# Antibody variants against a TerB family tellurite resistance protein

The target is a TerB family tellurite resistance protein from Bacteroidales: MKVNFDKTFKDCFGNEVVNDKTGKATNIAESLCMVIFNLNSMGGVPLPPDKKYALHKICQKIACSPGEVELTTEEGTLLKEIAAEAYSCGAYGQVADIIENNV

The starting antibody Fv, numbered sequentially along each chain: VH: QVQLVQSGAEVKKPGASVKVSCKASGYLFFLYFTNWMRQAPGQGLEWMGWIYPLDNDTTYADKFQGRVTFTLDTSISTAYMELSRLRSDDTAVYYCARYGQENPFSSTGLDIWGQGTLVTVSS VL: DVVMTQSPLSLPVTLGQPASISCRSSQSLVDKKGRNRLHWYLQKPGQSPQLLIYLASNRFSGVPDRFSGSGSGTDFTLKISRVEAEDVGVYYCMQSINDDDTFGQGTKLEIK

In silico complex, binder last:
Amino acid sequence: MKVNFDKTFKDCFGNEVVNDKTGKATNIAESLCMVIFNLNSMGGVPLPPDKKYALHKICQKIACSPGEVELTTEEGTLLKEIAAEAYSCGAYGQVADIIENNV
Amino acid sequence: QVQLVQSGAEVKKPGASVKVSCKASGYLFFLYFTNWMRQAPGQGLEWMGWIYPLDNDTTYADKFQGRVTFTLDTSISTAYMELSRLRSDDTAVYYCARYGQENPFSSTGLDIWGQGTLVTVSS
Amino acid sequence: DVVMTQSPLSLPVTLGQPASISCRSSQSLVDKKGRNRLHWYLQKPGQSPQLLIYLASNRFSGVPDRFSGSGSGTDFTLKISRVEAEDVGVYYCMQSINDDDTFGQGTKLEIK
Repeated sequence: MKVNFDKTFKDCFGNEVVNDKTGKATNIAESLCMVIFNLNSMGGVPLPPDKKYALHKICQKIACSPGEVELTTEEGTLLKEIAAEAYSCGAYGQVADIIENNV
Repeated sequence: QVQLVQSGAEVKKPGASVKVSCKASGYLFFLYFTNWMRQAPGQGLEWMGWIYPLDNDTTYADKFQGRVTFTLDTSISTAYMELSRLRSDDTAVYYCARYGQENPFSSTGLDIWGQGTLVTVSS
Repeated sequence: DVVMTQSPLSLPVTLGQPASISCRSSQSLVDKKGRNRLHWYLQKPGQSPQLLIYLASNRFSGVPDRFSGSGSGTDFTLKISRVEAEDVGVYYCMQSINDDDTFGQGTKLEIK
């Protein structure tokens, strides 16, 4: 599947949401890459080596592509699991919608 | 459990530098602001600034601009505060704390605090 | 700098009676989303500060409902409906409106 994370988070009315301390909008691709790069465990359980490597490859795809990335169904599922760990309801939903092509 | 654990007490001479560590656990450190405060003996709290990894951003209170540096080691979820050219009036307990969040865009108050690090500056 | 002024600085209170602490800022603490970026902390003797109220009026998790925050703009109040022995300590207000966070001077609450 082809997905594009080079977008900013939006509110429920479609307006760009900025961080209330920095005044900056958060890029979803950058946020995902930062989470993936530094992730050692999920739900307190250490990530197995094969998941670490899979996440590394996904991070490389996102960071090296200026827009669309090609993901397998398994990679999309793994990203949604990571997003559920990292993000609140509205931010998770936007990541999940991009993966599901429900933009 | 969500916590911040700081390095131990330090004794320094005037003119030296000190580096205090603050290790986060139980949360995704990169998504949160880490703030630094200090409290001189018998005095109130004083904000020193924050560091925000997600936007690669730092802010220092004007009083400390040029003497304080905040850094991170993200591989171990640790923030550092380095204060240089120490004076006797820098003797204080130094705290790290994070801003809580309602969502990734909206910070709340300082909901988790480290235990404090006493830095004593004496000749 | 945003100057935060607390009143009173010393607050002796009879056990079981109400208490009220005032915090005033030198400029409005209303952000672009209409929220008052004012927070209240308690520092019990020998402990790190702990969050009581965030964004002027929201009680932090685990904080008893005898604590309430109110006010807007530049004038804010922390109220304790019935002071208990465990409420002893120094109360701080803190603003977070800009890149220049500041604390009030503190209010020492003690049982008389």

All structures and binding effects here are computed predictions, and experiments might show otherwise.

## 1. VH Phe105 and Ser107

Swapping VH Phe105 to Leu and VH Ser107 to His leaves predicted binding about the same, so the starting Fv remains the reference, the best design so far. Leu105 still lies against target Phe9 and Val17 and adds Val18 and Asn19. His107 keeps the hydrogen bonds to target Asp20 and also meets Lys21. VH Pro104, however, loses target Ala91, so gains and losses may cancel.

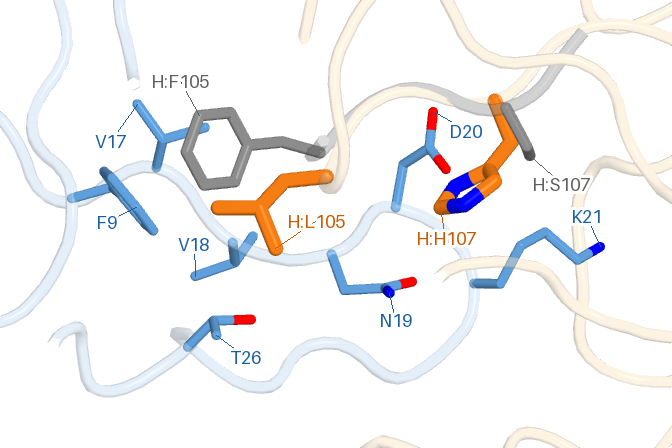
VH Phe105 to Leu and Ser107 to His, old side chains gray and new orange, with target residues including Phe9, Val17 and Asp20 in blue. Each close-up shows one of several predicted models, with close polar atoms joined by dashes; the text goes by what most predictions agree on, which may be fewer bonds.

## 2. VH Tyr52, Asn56 and Ser107

Changing VH Tyr52 to Leu, Asn56 to Asp and Ser107 to Gly is predicted to diminish binding. In the reference, Tyr52 hydrogen-bonds to target Asn19 and Ser107 to target Asp20, while Asn56 has no consistent partner. The new complex cannot be modelled reliably, but removing both hydroxyl groups plausibly costs those side-chain bonds.

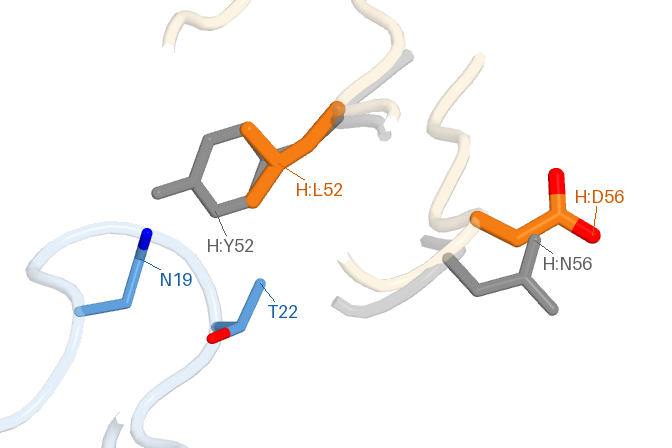
VH Tyr52 to Leu and Asn56 to Asp, with target Asn19 and Thr22.

## 3. VH Ser107 and VL Ser96

With VH Ser107 to Arg and VL Ser96 to His, the design is predicted to bind more weakly. The serines hydrogen-bond to target Asp20 and Lys21, respectively. Arginine could in principle pair with aspartate, but the larger side chains may crowd this site; their placement is uncertain.

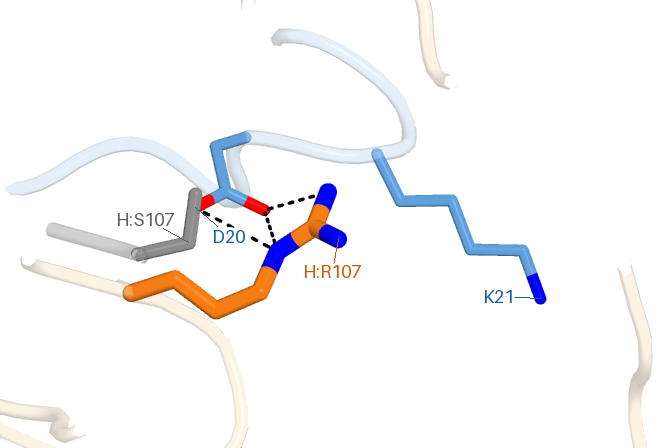
VH Ser107 to Arg, with target Asp20 and Lys21.

## 4. VH Phe30 and Asn103

The swaps VH Phe30 to Met and Asn103 to Arg are predicted to diminish binding. Phe30, in CDR-H1, rests on the target's helical Met34 and Asn38, whereas Asn103 only grazes target Ser88. Losing the flat ring may matter, though no dependable structure supports that inference.

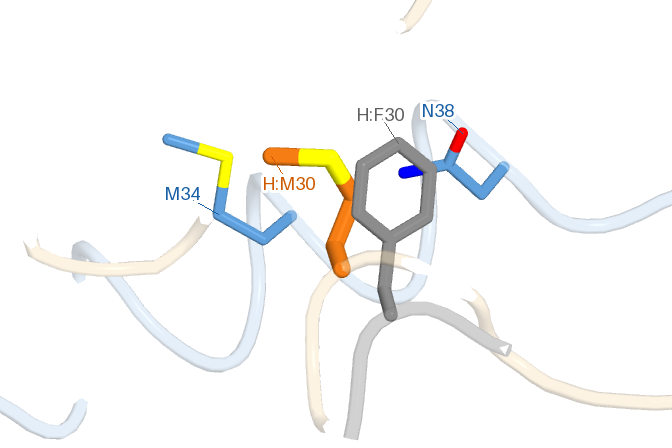
VH Phe30 to Met, with target Met34 and Asn38.

## 5. VH Leu54 and Ser106, VL Lys33

A design combining VH Leu54 to Ile, VH Ser106 to Lys and VL Lys33 to Trp is predicted to bind more weakly. Leu54 makes a hydrophobic contact with target Met34, while Ser106 brushes target Asp20 and Lys33 skims target Val17 and Val18. The new arrangement is unresolved, leaving the cause open.

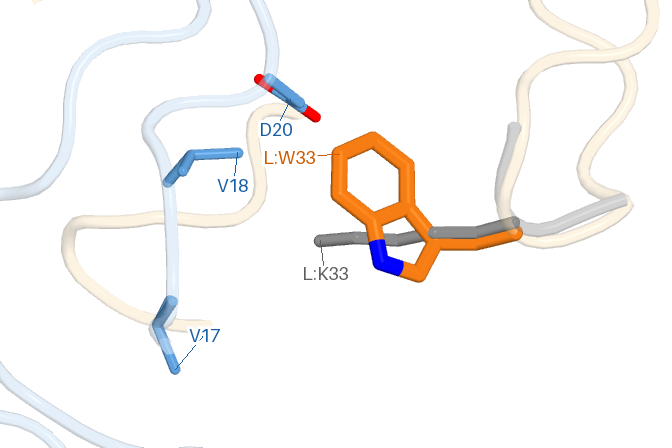
VL Lys33 to Trp, with target Val17, Val18 and Asp20.

## 6. VH Leu31 and Phe33, VL Arg35

Together, VH Leu31 to Tyr, VH Phe33 to Tyr and VL Arg35 to Pro are predicted to diminish binding. Leu31 sits against target Ala86, Phe33 covers target Asn19, Lys21 and Thr22, and Arg35 forms a salt bridge with target Asp20. The altered geometry is uncertain, but proline cannot supply that charge pairing, which may contribute.

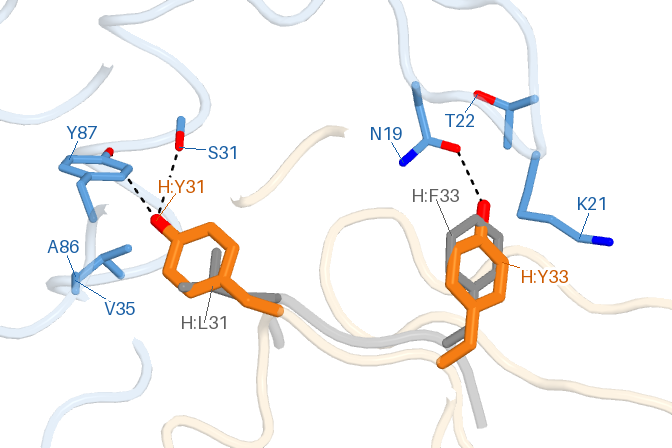
VH Phe33 to Tyr and Leu31 to Tyr, with target residues including Asn19, Lys21, Thr22 and Ala86.

## 7. VH Leu31 and VL Asn98

Changing VH Leu31 to Met and VL Asn98 to Gly is predicted to boost binding, and both swaps enter the reference. VH position 31 shifts from target Ala86 to Tyr87, whose ring may suit the longer, flexible methionine. In this model, VL position 98 loses its backbone hydrogen bond to target Lys21, VH Ser107 its side-chain bond to target Asp20, and VH Pro104 its contact with target Ala91. The contacts therefore explain the gain poorly, and neither swap can be credited alone.

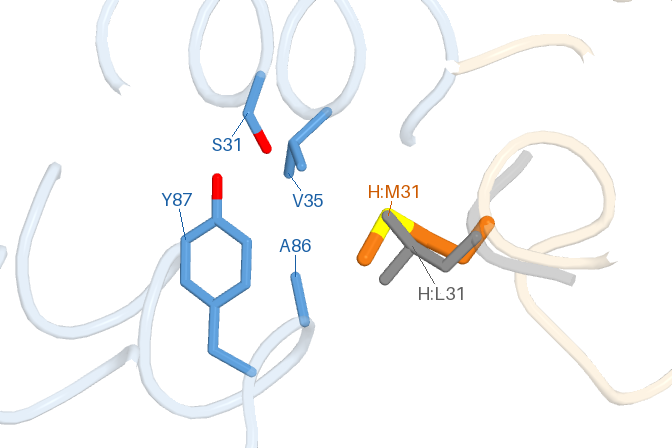
VH Leu31 to Met, with target Ser31, Val35, Ala86 and Tyr87.

## 8. VH Leu28 and Phe33, VL Arg37

With VH Leu28 to Met, VH Phe33 to Trp and VL Arg37 to His, the design is predicted to bind far more weakly. In the reference, Leu28 meets target Ala86 and Arg37 pairs with target Asp20. Mostly neutral histidine probably forfeits that salt bridge, and tryptophan may overfill the space beside target Asn19, Lys21 and Thr22. No trustworthy model is available to check either idea.

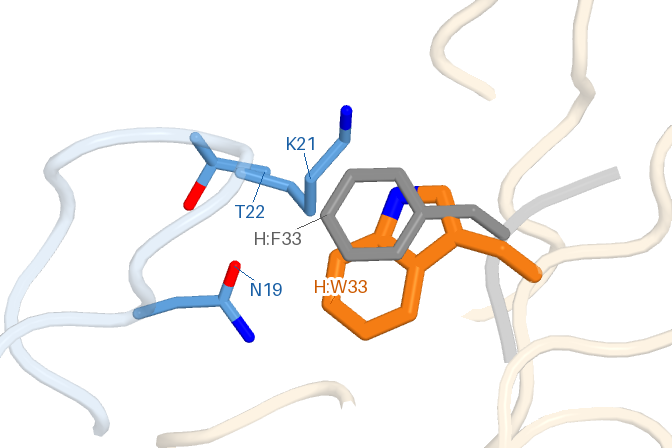
VH Phe33 to Trp, with target Asn19, Lys21 and Thr22.

## 9. VH Pro104 and Ser107, VL Arg37

With VH Pro104 to Leu, VH Ser107 to Asn and VL Arg37 to Lys, the design is predicted to bind far more tightly and becomes the reference. Leu104 keeps proline's backbone hydrogen bond with target Asn19, adds one with Ser88, and nestles against Phe9 and Tyr87. Asn107 retains the backbone bond to target Asp20, while its amide bonds to both Asn19 and Asp20. Lys37 preserves the salt bridge to that aspartate.

Elsewhere, VH Leu28, Met31 and Trp50 gain target Leu39, Ala86 and Lys21, respectively, while VH Phe30 and Tyr52 lose target Met34 and Thr22. Better hydrophobic and polar matching along CDR-H3 is a likely explanation, although the swaps' contributions cannot be separated.

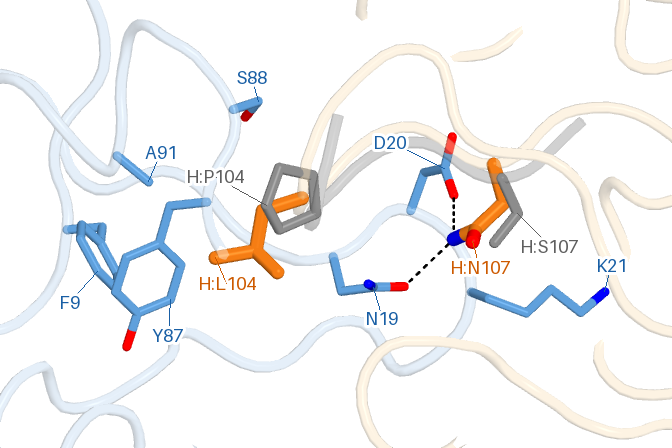
VH Pro104 to Leu and Ser107 to Asn, with target residues including Phe9, Asn19, Asp20 and Tyr87.

## 10. VH Phe33 and Tyr99

Swapping VH Phe33 to Trp and Tyr99 to Thr is predicted to diminish binding sharply. Both original rings lie against target Lys21, and enlarging one while removing the other may spoil that fit, though the resulting structure is unclear. Trp33 again accompanies a large loss, but is not tested alone.

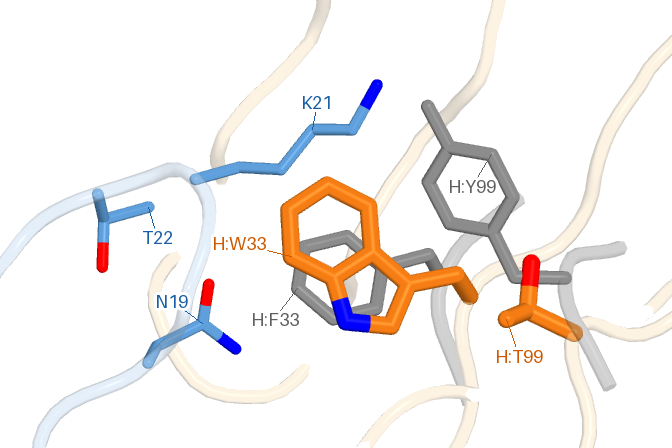
VH Phe33 to Trp and Tyr99 to Thr, with target Asn19, Lys21 and Thr22.

## 11. VH Leu54, Asp55 and Leu104

A design carrying VH Leu54 to Val, Asp55 to Tyr and Leu104 to Val is predicted to bind much more weakly. Val54 scarcely reaches target Met34, and Tyr55 gives up aspartate's hydrogen bond to target Thr26. Val104 keeps target Tyr87 but loses Phe9 and the backbone bonds with Asn19 and Ser88. Valine, though hydrophobic, appears too short at both sites.

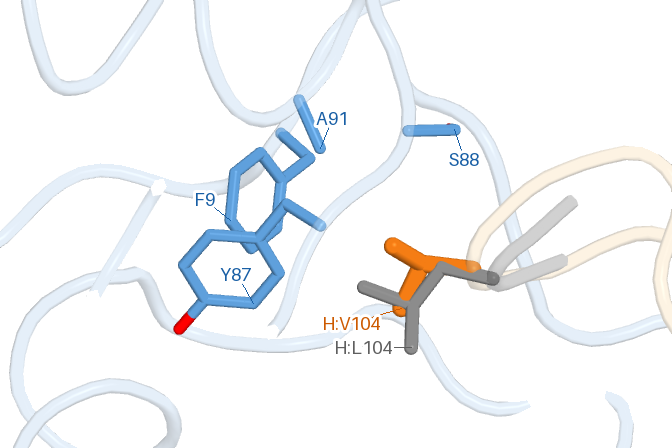
VH Leu104 to Val, with target Phe9, Tyr87, Ser88 and Ala91.

## 12. VH Tyr99 and Phe105

Together, VH Tyr99 to Met and Phe105 to Leu are predicted to diminish binding greatly. Met99 still contacts target Lys21, but Leu105 loses target Phe9, and hydrogen bonds from VH Asp55 to target Thr26 and VH Leu104 to target Asn19 disappear. Leu105 reaches Phe9 in design 1, where predicted binding holds, so the loss may reflect its changed neighbours or the Met99 swap.

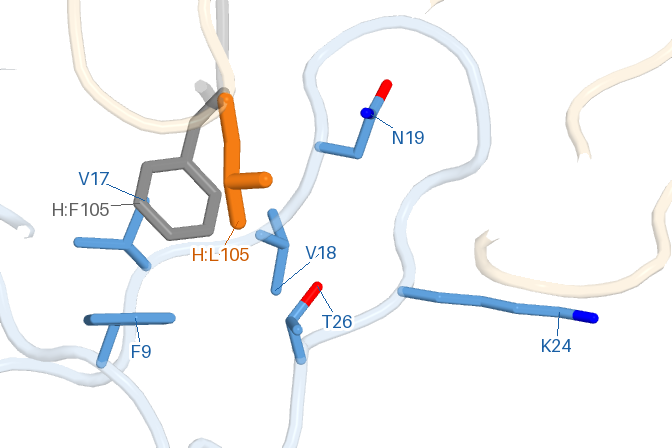
VH Phe105 to Leu, with target residues including Phe9, Val17, Val18 and Asn19.

## 13. VH Leu104 and Phe105

After VH Leu104 to Asp and Phe105 to Arg, the Fv is predicted to bind far more weakly. Asp104 retains only the backbone bond with target Ser88. Arg105 turns to target Thr26, abandoning Phe9 and the stretch from Val17 to Asp20. Charged side chains seem ill suited to this largely nonpolar patch, where burial would strip them of water.

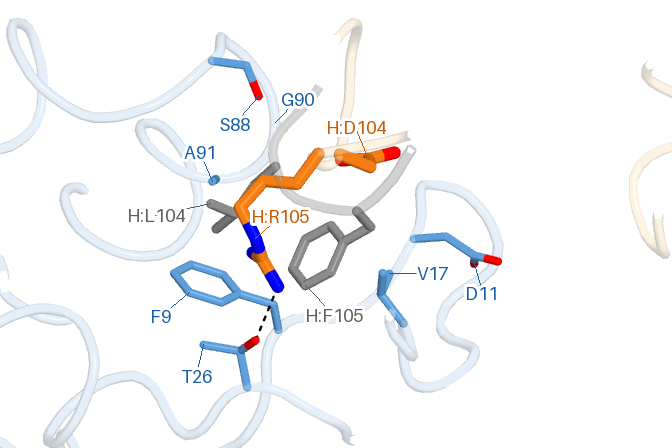
VH Leu104 to Asp and Phe105 to Arg, with target residues including Phe9, Val17, Thr26 and Ser88.

## 14. VH Phe33 and Leu104, VL Ile97

The swaps VH Phe33 to Ile, VH Leu104 to Pro and VL Ile97 to Leu are predicted to diminish binding steeply. Ile33 holds target Lys21 but loses Asn19 and Thr22. Pro104 trades target Phe9, Tyr87 and Ser88 for Ala91. VL position 97 has no stable contact either way, so the VH swaps are the likelier cause.

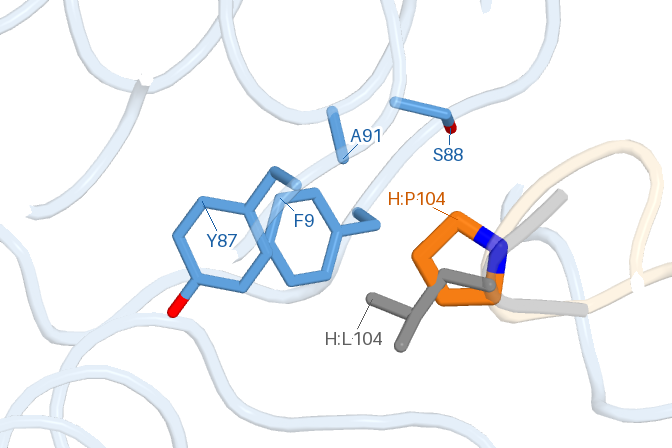
VH Leu104 to Pro, with target Phe9, Tyr87, Ser88 and Ala91.

## 15. VH Leu54, Tyr99 and Asn103

With VH Leu54 to Ile, Tyr99 to Asp and Asn103 to Thr, the design is predicted to bind much more weakly. Asp99 gains a salt bridge with target Lys21, but Ile54 only skims target Met34 and Thr103 loses a faint contact with target Ser88. Contacts with target Thr26, Leu39 and Ala86 are also lost elsewhere. The added charge pair apparently cannot compensate.

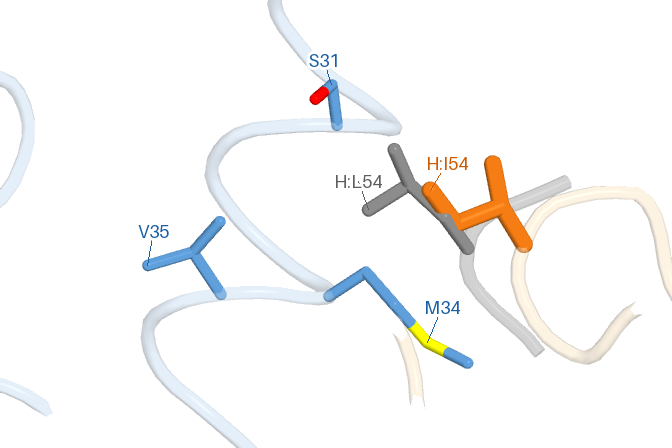
VH Leu54 to Ile, with target Ser31, Met34 and Val35.

## What the predictions favor

Design 9 ranks best overall and is predicted to bind far more tightly than the start, with moderate confidence in its modelled interface. It carries VH Met31, Leu104 and Asn107 with VL Lys37 and Gly98.

Its sequence: VH: QVQLVQSGAEVKKPGASVKVSCKASGYLFFMYFTNWMRQAPGQGLEWMGWIYPLDNDTTYADKFQGRVTFTLDTSISTAYMELSRLRSDDTAVYYCARYGQENLFSNTGLDIWGQGTLVTVSS VL: DVVMTQSPLSLPVTLGQPASISCRSSQSLVDKKGRNKLHWYLQKPGQSPQLLIYLASNRFSGVPDRFSGSGSGTDFTLKISRVEAEDVGVYYCMQSIGDDDTFGQGTKLEIK

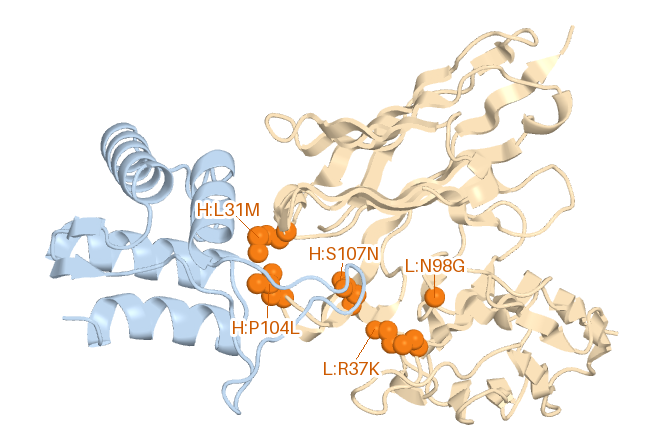
The final complex, with the target pale blue, the binder pale orange and side chains that differ from the start as orange spheres.

The predictions favor hydrophobic side chains with enough reach in CDR-H3: VH Leu104 against target Phe9 and Tyr87, and VH Phe105 against target Phe9, Val17 and Val18. Further nonpolar residues, VH Leu28, Phe30, Met31 and Leu54, cover the target's helices.

Around target Asn19, Asp20 and Lys21, the preferred design supplies complementary polar groups. VH Asn107 provides hydrogen bonds, VL Arg35 and Lys37 pair with the aspartate, and VL Asp101 pairs with the lysine, which is flanked by the rings of VH Phe33, Trp50 and Tyr99. Nearby, VH Asp55 and Asp57 engage target Thr26 and Lys24.

Because the swaps come in groups, cautions about single positions remain inferences. The predictions disfavor designs that put charge at VH 104 and 105, replace VH Leu104 with Val or Pro, put β-branched residues at VH 54, alter the rings at VH 33 or 99, or remove positive charge beside target Asp20.